Mutating a minibinder against a universal stress protein

The target was a universal stress protein from Methanobacteriales.

Target sequence: MILYKKILLPTDGSEYSEKAGEYAIWIADKSLSQIIVLNVVDTSYLRSLPQRDLELSLENEFQEEGNAAVQKFSQTLEKSQCEGKCSIPMVSMIKKGKPAQEIVKTIEEEGIDLVVIGASGKHGFNRLYPGSVTESVVRLASCPVLVVK

Starting binder: SEELAKELLARLIEIVKNHDIEESKKLIVEVYREAAKEKGISEDKIDEAVDSLISFMNAYVKELGLEEGEKYSERDARKIVKLLLLMIEYFKQ

Predicted structure:
């Protein structure tokens, strides 16, 4: 019997990442796992702005959106616990950097043994859209990855 | 004044939804210049703001992996308009 100890759930607050969250909750309940919910804030393109205080202001906006995405999953988990699910330990993380790179680094740093990640629609599989993060994670992860459609 | 703020938001959303990224960039700059001149912002500050808005839009498009002939998705359109308005508010100071 395979038991996952730590499940990583990258989230951006989208319906796809929330659906992935439902699967992560179900697996964690069966495996008695901890869930680490992660948002990665990419602000690298803001460094081209010459106004430092503008850069920081926009970074704060992205941080707040990341916090909102993590809190959305926390509410989903809390609702599941009220419906009789086992109490599932959760840790919230917000990291700054390139999404796929930070997800892969978190796998190593936190000892993740399963990644559950949402897929965007058809456009999410194209390198020109944000869904390319999922494609990169599947290619680079050192542990099993469950892609939820 | 409150009505004007809502109108600017509506104008930017309409632009981003109805035009490709290349045309959206041009029209957003035009709308900003018009609004900034009406508010009495100096030409030098307007030019600085325009340079920053263009630089930001170019970087944002590149990060999304979009080509200039494409349109923003509904989600990306709402996000970029929100960020542009935050930048515009910054340059009104």
């Amino acid at each position: 019997m395979i038991l996952y100890k730590k499940i990583l759930l990258p989230t951006d607050g989208s319906e796809y990442s929330e659906k992935a969250g439902e699967y992560a909750i179900w697996i964690a309940d069966k495996s008695l796992s901890q869930i680490i919910v992660l948002n990665v804030v990419d602000t690298s393109y803001l460094r081209s702005l010459p106004q430092r205080d503008l850069e920081l202001s926009l970074e704060n906006e992205f941080q707040e959106e990341g916090n909102a995405a993590v809190q959305k999953f926390s509410q989903t988990l809390e609702k599941s616990q009220c419906e009789g699910k086992c109490s599932i330990p959760m840790v919230s993380m917000i990291k700054k950097g390139k999404p796929a790179q930070e997800i892969v680094k978190t796998i190593e740093e936190e000892g993740i043994d399963l990644v559950v990640i949402g897929a965007s629609g058809k456009h999410g599989f194209n390198r020109l859209y944000p869904g390319s993060v999922t494609e990169s994670v599947v290619r680079l992860a050192s542990c099993p990855v469950l892609v939820v459609k | 004044s409150e009505e004007l703020a809502k109108e600017l938001l509506a104008r930017l959303i309409e632009i981003v939804k109805n035009h490709d990224i290349e045309e959206s960039k041009k029209l957003i700059v035009e709308v900003y210049r018009e609004a900034a001149k009406e508010k009495g912002i100096s030409e030098d500050k307007i030019d600085e703001a325009v340079d920053s808005l263009i630089s930001f839009m170019n970087a944002y498009v590149k990060e999304l992996g979009l080509e200039e002939g494409e349109k923003y998705s509904e989600r990306d359109a709402r996000k970029i308009v929100k960020l542009l308005l935050l930048m515009i508010e910054y340059f009104k100071q």

All structures and binding outcomes described here were computed, and none was measured.

The first variant combined p.Glu63Gln and p.Tyr90Trp. Binder Glu63 had touched target Tyr45 and formed a salt bridge with Lys98, close to the like-charged Asp42. Binder Tyr90 had rested against target Gln51 and Leu54 and hydrogen-bonded to Asp53. With these mutations, binding was predicted to weaken, so the starting design remained the parent. No reliable pose emerged; losing either the salt bridge or the hydroxyl may have mattered.

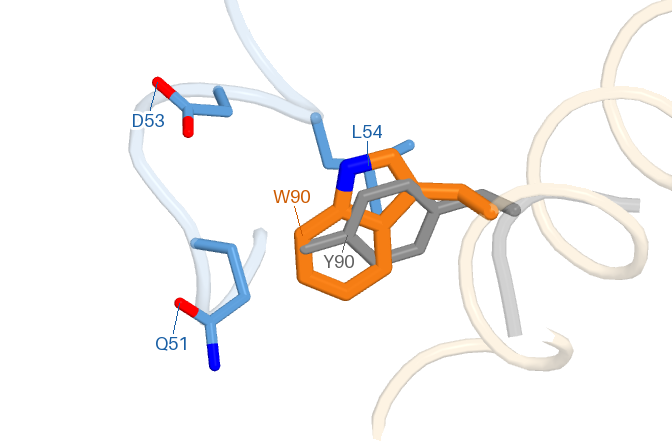
Binder p.Tyr90Trp beside target Gln51, Asp53 and Leu54, with the old side chain gray, the new one orange and the target blue. Only one of the repeated predictions is pictured each time, with dashes for its possible hydrogen bonds; some don't hold up in repeat predictions, and the text doesn't count them.

The mutation p.Gly65Phe replaced a loop glycine with no steady target contact. Predicted affinity fell sharply relative to the parent, and the binder could not be placed confidently. The loop may need a backbone shape that glycine adopts easily.

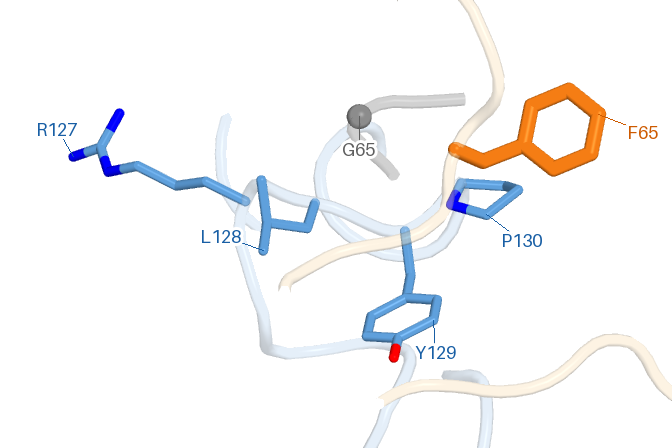
p.Gly65Phe overlaid on the parent's pose, near target Arg127 to Pro130.

In helix 3, p.Ser52Ala removed a hydroxyl from a residue hydrogen-bonded to target Gln51. This form was modelled on a par with the parent and was not kept. Alanine only grazed target Leu49 and Gln51, suggesting that the bond was dispensable.

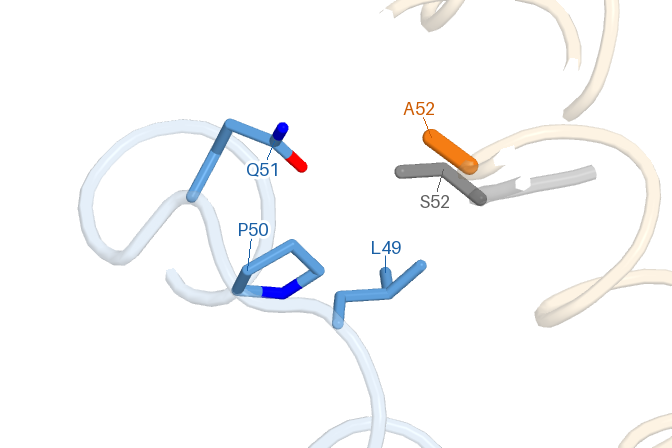
p.Ser52Ala beside target Leu49, Pro50 and Gln51.

Next came p.Glu48Ile, p.Lys79Ala, p.Lys82Arg and p.Phe91Met. Binder Glu48 and Phe91 had contacted target Gln51, while the lysines supplied salt bridges to the target's Glu61 and Glu65 patch. Predicted binding was reduced, and the pose was uncertain. Removing a positive charge opposite that acidic patch may have hurt, but no mutation was isolated.

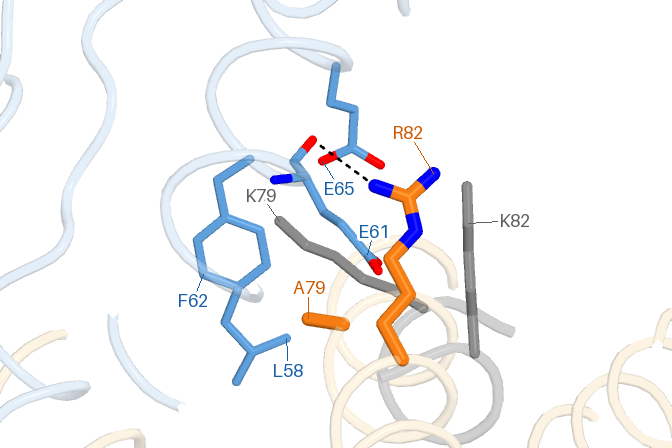
p.Lys82Arg and p.Lys79Ala beside target Glu61, Phe62 and Glu65.

With p.Leu66Lys, a charge entered a loop position lacking steady target contact. Computed affinity hardly moved, and the parent stayed. The pose shifted, but lysine found no lasting partner either.

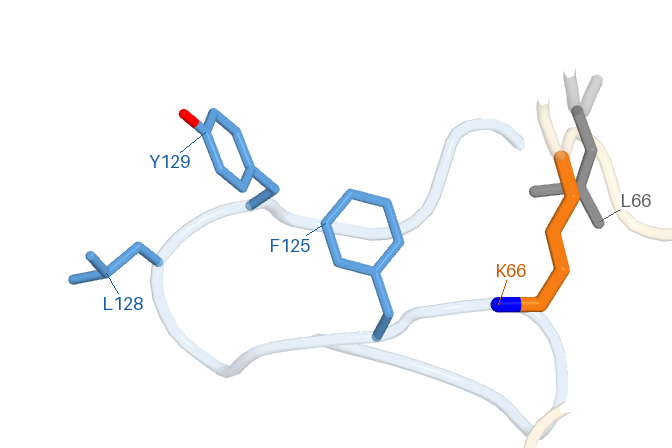
p.Leu66Lys near target Phe125, Leu128 and Tyr129.

The pair p.Ser52Ile and p.Glu70Ala replaced the serine bonded to target Gln51 and an unengaged loop glutamate. Expected binding was essentially unaltered, and neither was kept. In a shifted pose, isoleucine met target Pro50 and alanine met Phe125, perhaps offsetting lost hydrogen bonds to target Gln51 and Ser48.

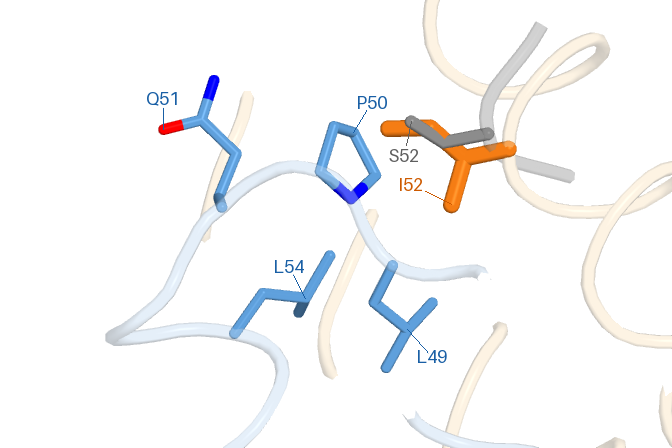
p.Ser52Ile beside target Leu49, Pro50 and Gln51.

In helix 4, p.Met87Gln replaced a methionine lying against target Leu54 and Leu58. Once it was introduced, predicted binding improved, and this variant became the parent. Glutamine only brushed target Leu54, but the pose shifted, bringing binder Phe56 and Leu83 against target Leu49 while hydrogen bonds to target Ser48 and Asp53 disappeared. The benefit may have come from this hydrophobic repacking nearby.

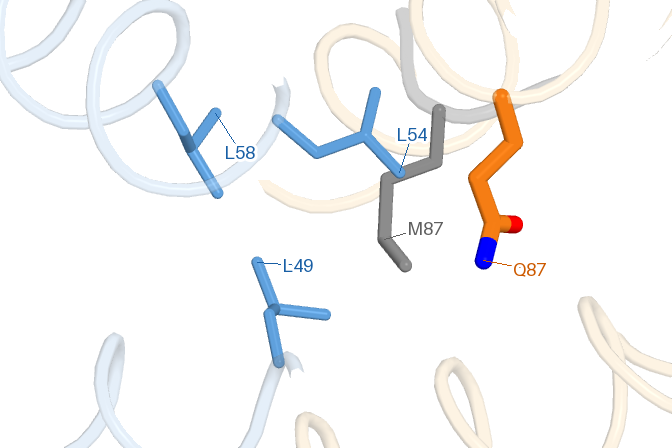
p.Met87Gln beside target Leu49, Leu54 and Leu58.

The following variant carried p.Asp20Pro and p.Arg75Gln. Binder Asp20 had no steady partner, while Arg75 hydrogen-bonded to the backbone of target Asp12. Modelled affinity increased over the parent, and both were carried forward. Glutamine kept that bond, and proline made no steady contact. Binder Glu63 left target Asp42 and gained a backbone hydrogen bond with Lys98, although binder Lys79 lost its salt bridge. Less charge repulsion or a stiffer loop could explain the gain.

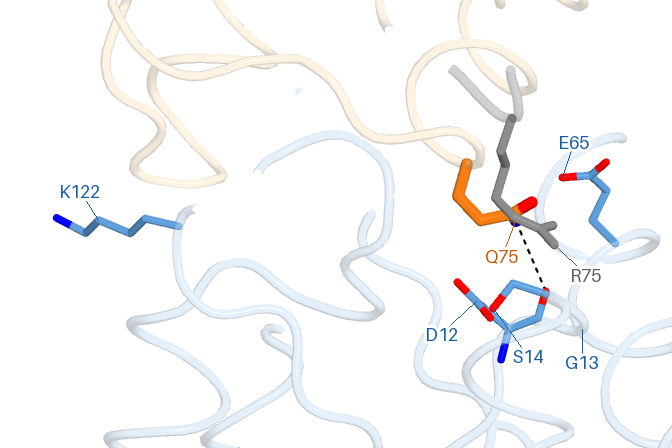
p.Arg75Gln beside target Asp12, Gly13 and Ser14.

Then p.Gln87Lys put a positive charge where glutamine had brushed target Leu54. This form performed far worse than the parent in the prediction, with no dependable pose. A charge was probably costly so near the target's leucines, where it would lose contact with water.

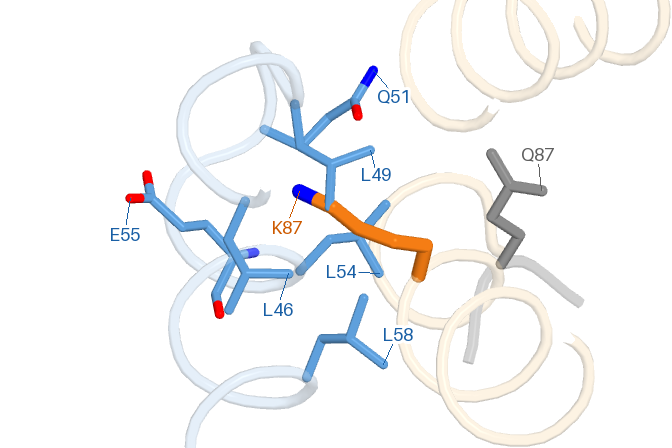
p.Gln87Lys overlaid on the parent's pose, near target Leu49, Leu54 and Leu58.

The mutations p.Lys71Gln and p.Gln75Tyr changed residues making backbone hydrogen bonds with target Arg127 and Asp12, respectively. Predicted binding was about unchanged, so the parent stood. Binder Gln71 kept its bond and touched target Gly124, whereas Tyr75 merely skimmed target Asp12 and Pro130. Gains and losses may have cancelled.

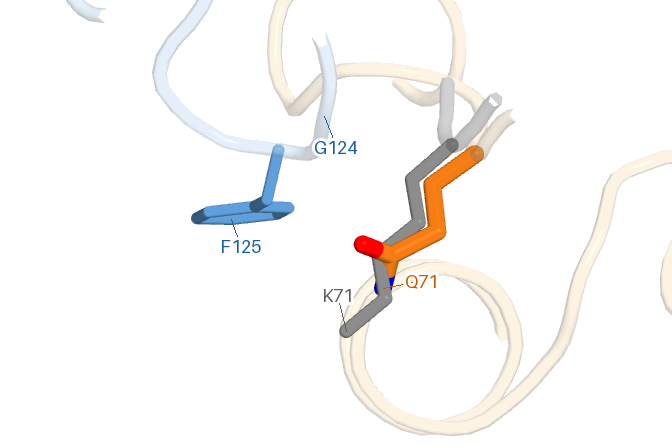
p.Lys71Gln beside target Gly124 and Phe125.

Another variant combined p.Glu14Asp, p.Leu64Asn, p.Lys71Pro and p.Tyr72Trp. In the binder, Glu14 had no steady contact, Leu64 lay on target Tyr45, Lys71 had its backbone bond with target Arg127, and Tyr72 grazed target Gly124, Phe125 and Arg127. Computed affinity moved upward, and all four entered the parent. Binder Pro71 nestled against target Phe125 and Tyr129 and made a backbone hydrogen bond with Lys122. Binder Pro20, Glu70 and Ser73 also gained contacts with that target loop, while the other mutated residues touched the target lightly or not steadily. Proline's rigid, nonpolar ring suits aromatic neighbours and plausibly helped, but it was not tested alone.

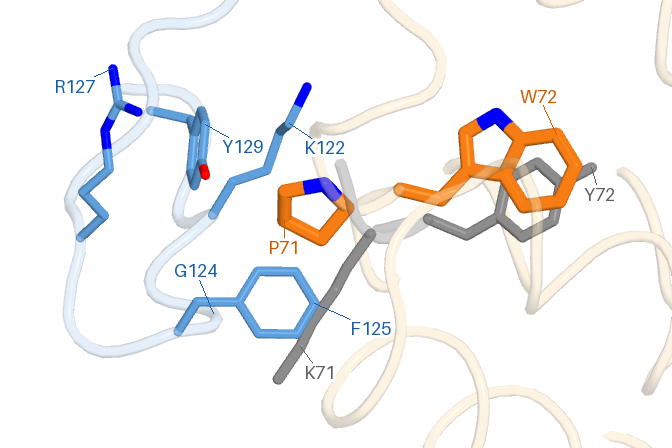
p.Lys71Pro and p.Tyr72Trp beside target Lys122, Phe125 and Tyr129.

In helix 4, p.Asp76Thr altered a residue without steady target contact. Given this mutation, expected binding was greatly diminished. Threonine found no partner either, yet binder Pro20 lost target Phe125, and binder Glu70 lost target Tyr129 and its salt bridge to Lys122. Aspartate may have positioned the binder's loops, or branched threonine may have strained the helix.

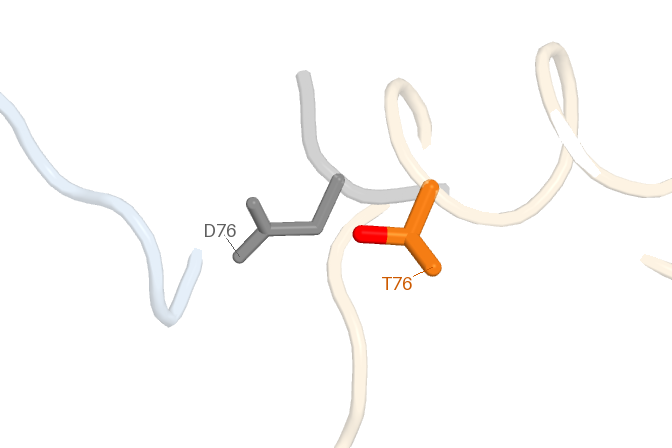
p.Asp76Thr, with no target residue near enough to draw.

The set p.Ser52His, p.Glu63Asp, p.Leu83Phe and p.Tyr90Arg spanned helices 3 and 4. On the target, the serine had bonded to Gln51, the glutamate had paired with Lys98, the leucine had touched Leu49 and Leu58, and the tyrosine had covered Gln51, Asp53 and Leu54. With these introduced, predicted binding weakened greatly, leaving no trustworthy pose. A shorter acid or crowding among the leucines might have contributed.

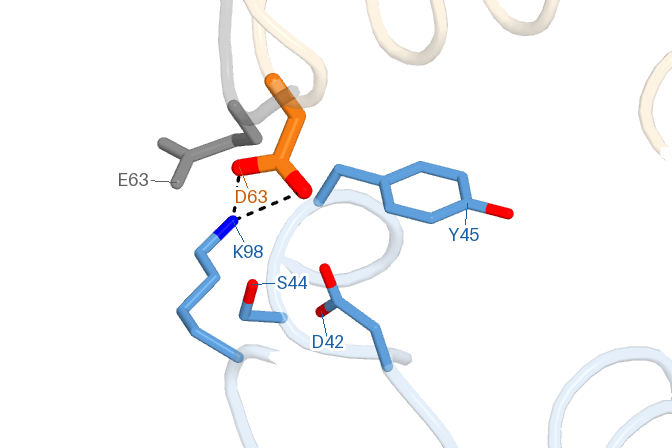
p.Glu63Asp beside target Asp42, Ser44, Tyr45 and Lys98.

Next, p.Glu30Asp and p.Ser52Asp changed an unengaged helix 2 residue and the serine bonded to target Gln51. Modelled affinity held near that of the parent, which was retained. Binder Asp52 preserved the bond and touched target Pro50, again suggesting a tolerant position.

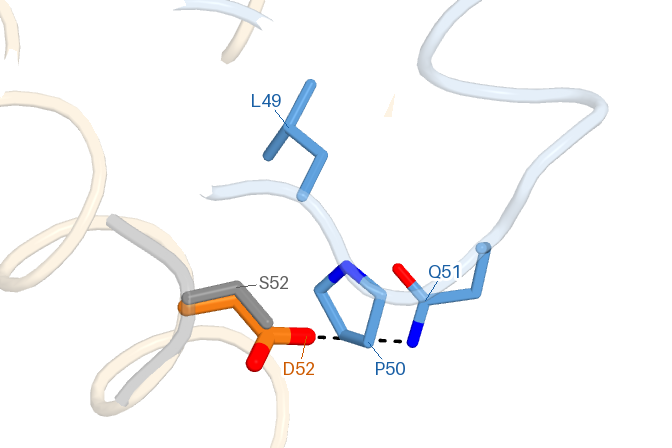
p.Ser52Asp beside target Leu49, Pro50 and Gln51.

A further variant carried p.Glu70Arg, p.Leu86Lys, p.Gln87Glu and p.Phe91Leu. On the target, the glutamate had engaged Lys122 and Tyr129, the leucine Ser57 and Leu58, the glutamine Leu54 (lightly), and the phenylalanine Gln51. This form was predicted to perform far worse than the parent, and its placement was uncertain. Repulsion from target Lys122 and new charges beside the target's leucines were plausible, unseparated causes.

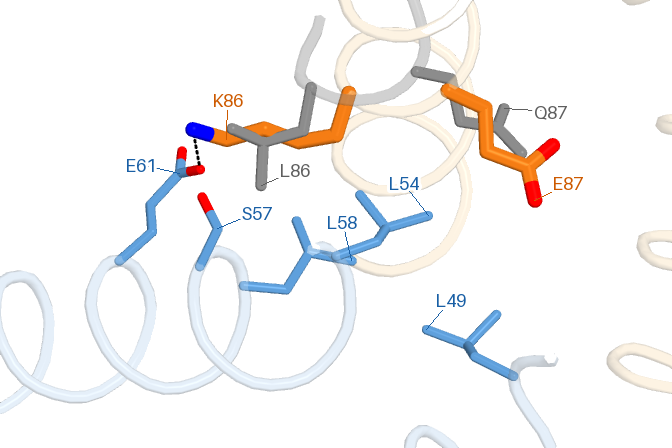
p.Leu86Lys and p.Gln87Glu beside target Leu54, Ser57 and Leu58.

In helix 1, p.Lys17Leu replaced a lysine with no steady target partner. Predicted binding was roughly unchanged, and the mutation was dropped. Leucine just reached target His123 and Gly124, probably too lightly to matter.

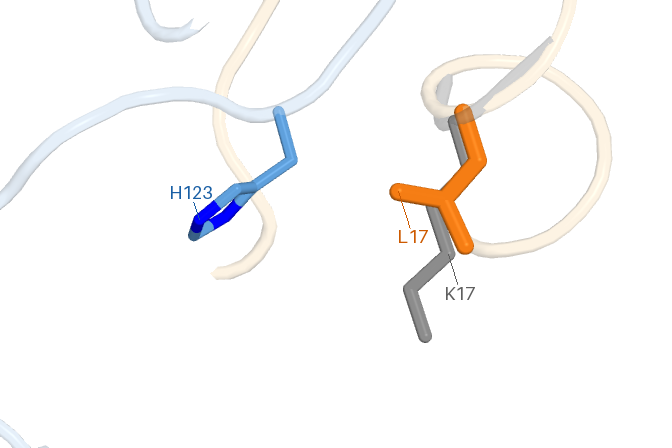
p.Lys17Leu near target His123.

The mutation p.Gln87Asp put a short acid where glutamine had grazed target Leu54. Computed affinity moved steeply downward. Aspartate still grazed that leucine, but binder Pro20, Glu70 and Pro71 lost contacts with target Phe125, Tyr129 and Lys122, respectively. Together with the lysine result, this suggested that position 87 tolerated neither charge.

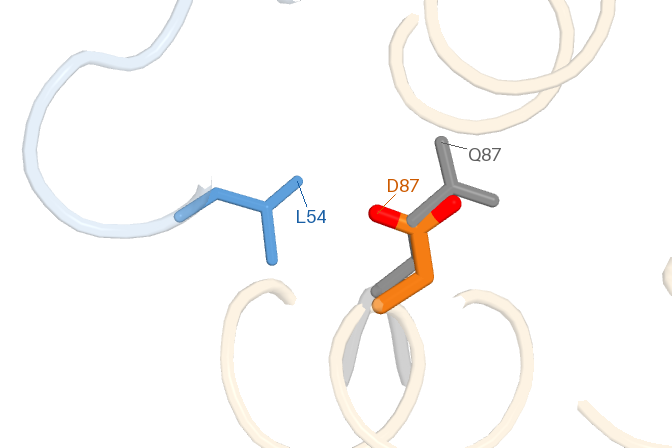
p.Gln87Asp beside target Leu54.

The best design carried p.Glu14Asp, p.Asp20Pro, p.Leu64Asn, p.Lys71Pro, p.Tyr72Trp, p.Arg75Gln and p.Met87Gln. It was predicted to bind far better than the starting design, with a confidently modelled interface.

Final binder: SEELAKELLARLIDIVKNHPIEESKKLIVEVYREAAKEKGISEDKIDEAVDSLISFMNAYVKENGLEEGEPWSEQDARKIVKLLLLQIEYFKQ

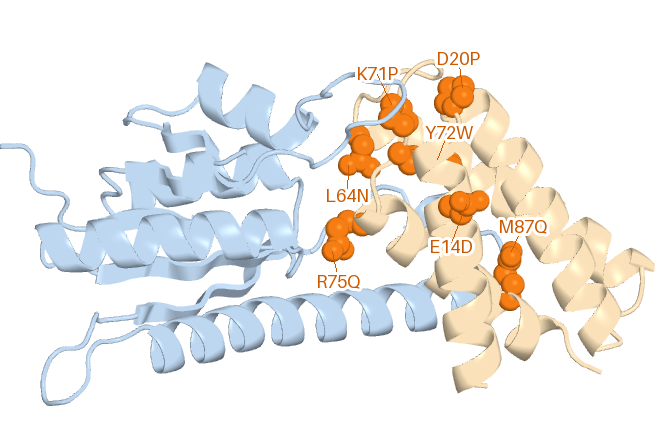
The final complex, with the target pale blue, the binder pale orange and the mutated side chains as orange spheres.

Against this target, the predictions favored a nonpolar centre: binder Phe56, Ala59 and Tyr60 around target Tyr45, and binder Phe56, Leu83 and Leu86 on the patch containing target Leu49 and Leu58. At one edge, the binder's aromatic Tyr90 and Phe91 lay against target Gln51, which also hydrogen-bonded to binder Glu48 and the replaceable Ser52. Complementary charges bordered the centre, pairing binder Glu63 with target Lys98, binder Glu70 with target Lys122, and binder Lys82 with target Glu61 and Glu65. Most of these roles were inferred from contacts rather than single mutations.

The predictions also favored prolines at binder positions 20 and 71, facing the target's aromatic loop, though both arrived with other mutations. The clearest preferences were for neutral, polar glutamine at 87 and for keeping binder Gly65 and Asp76, which mattered without steady target contact. They argued against either charge at 87, and against changing salt bridges and packing residues together.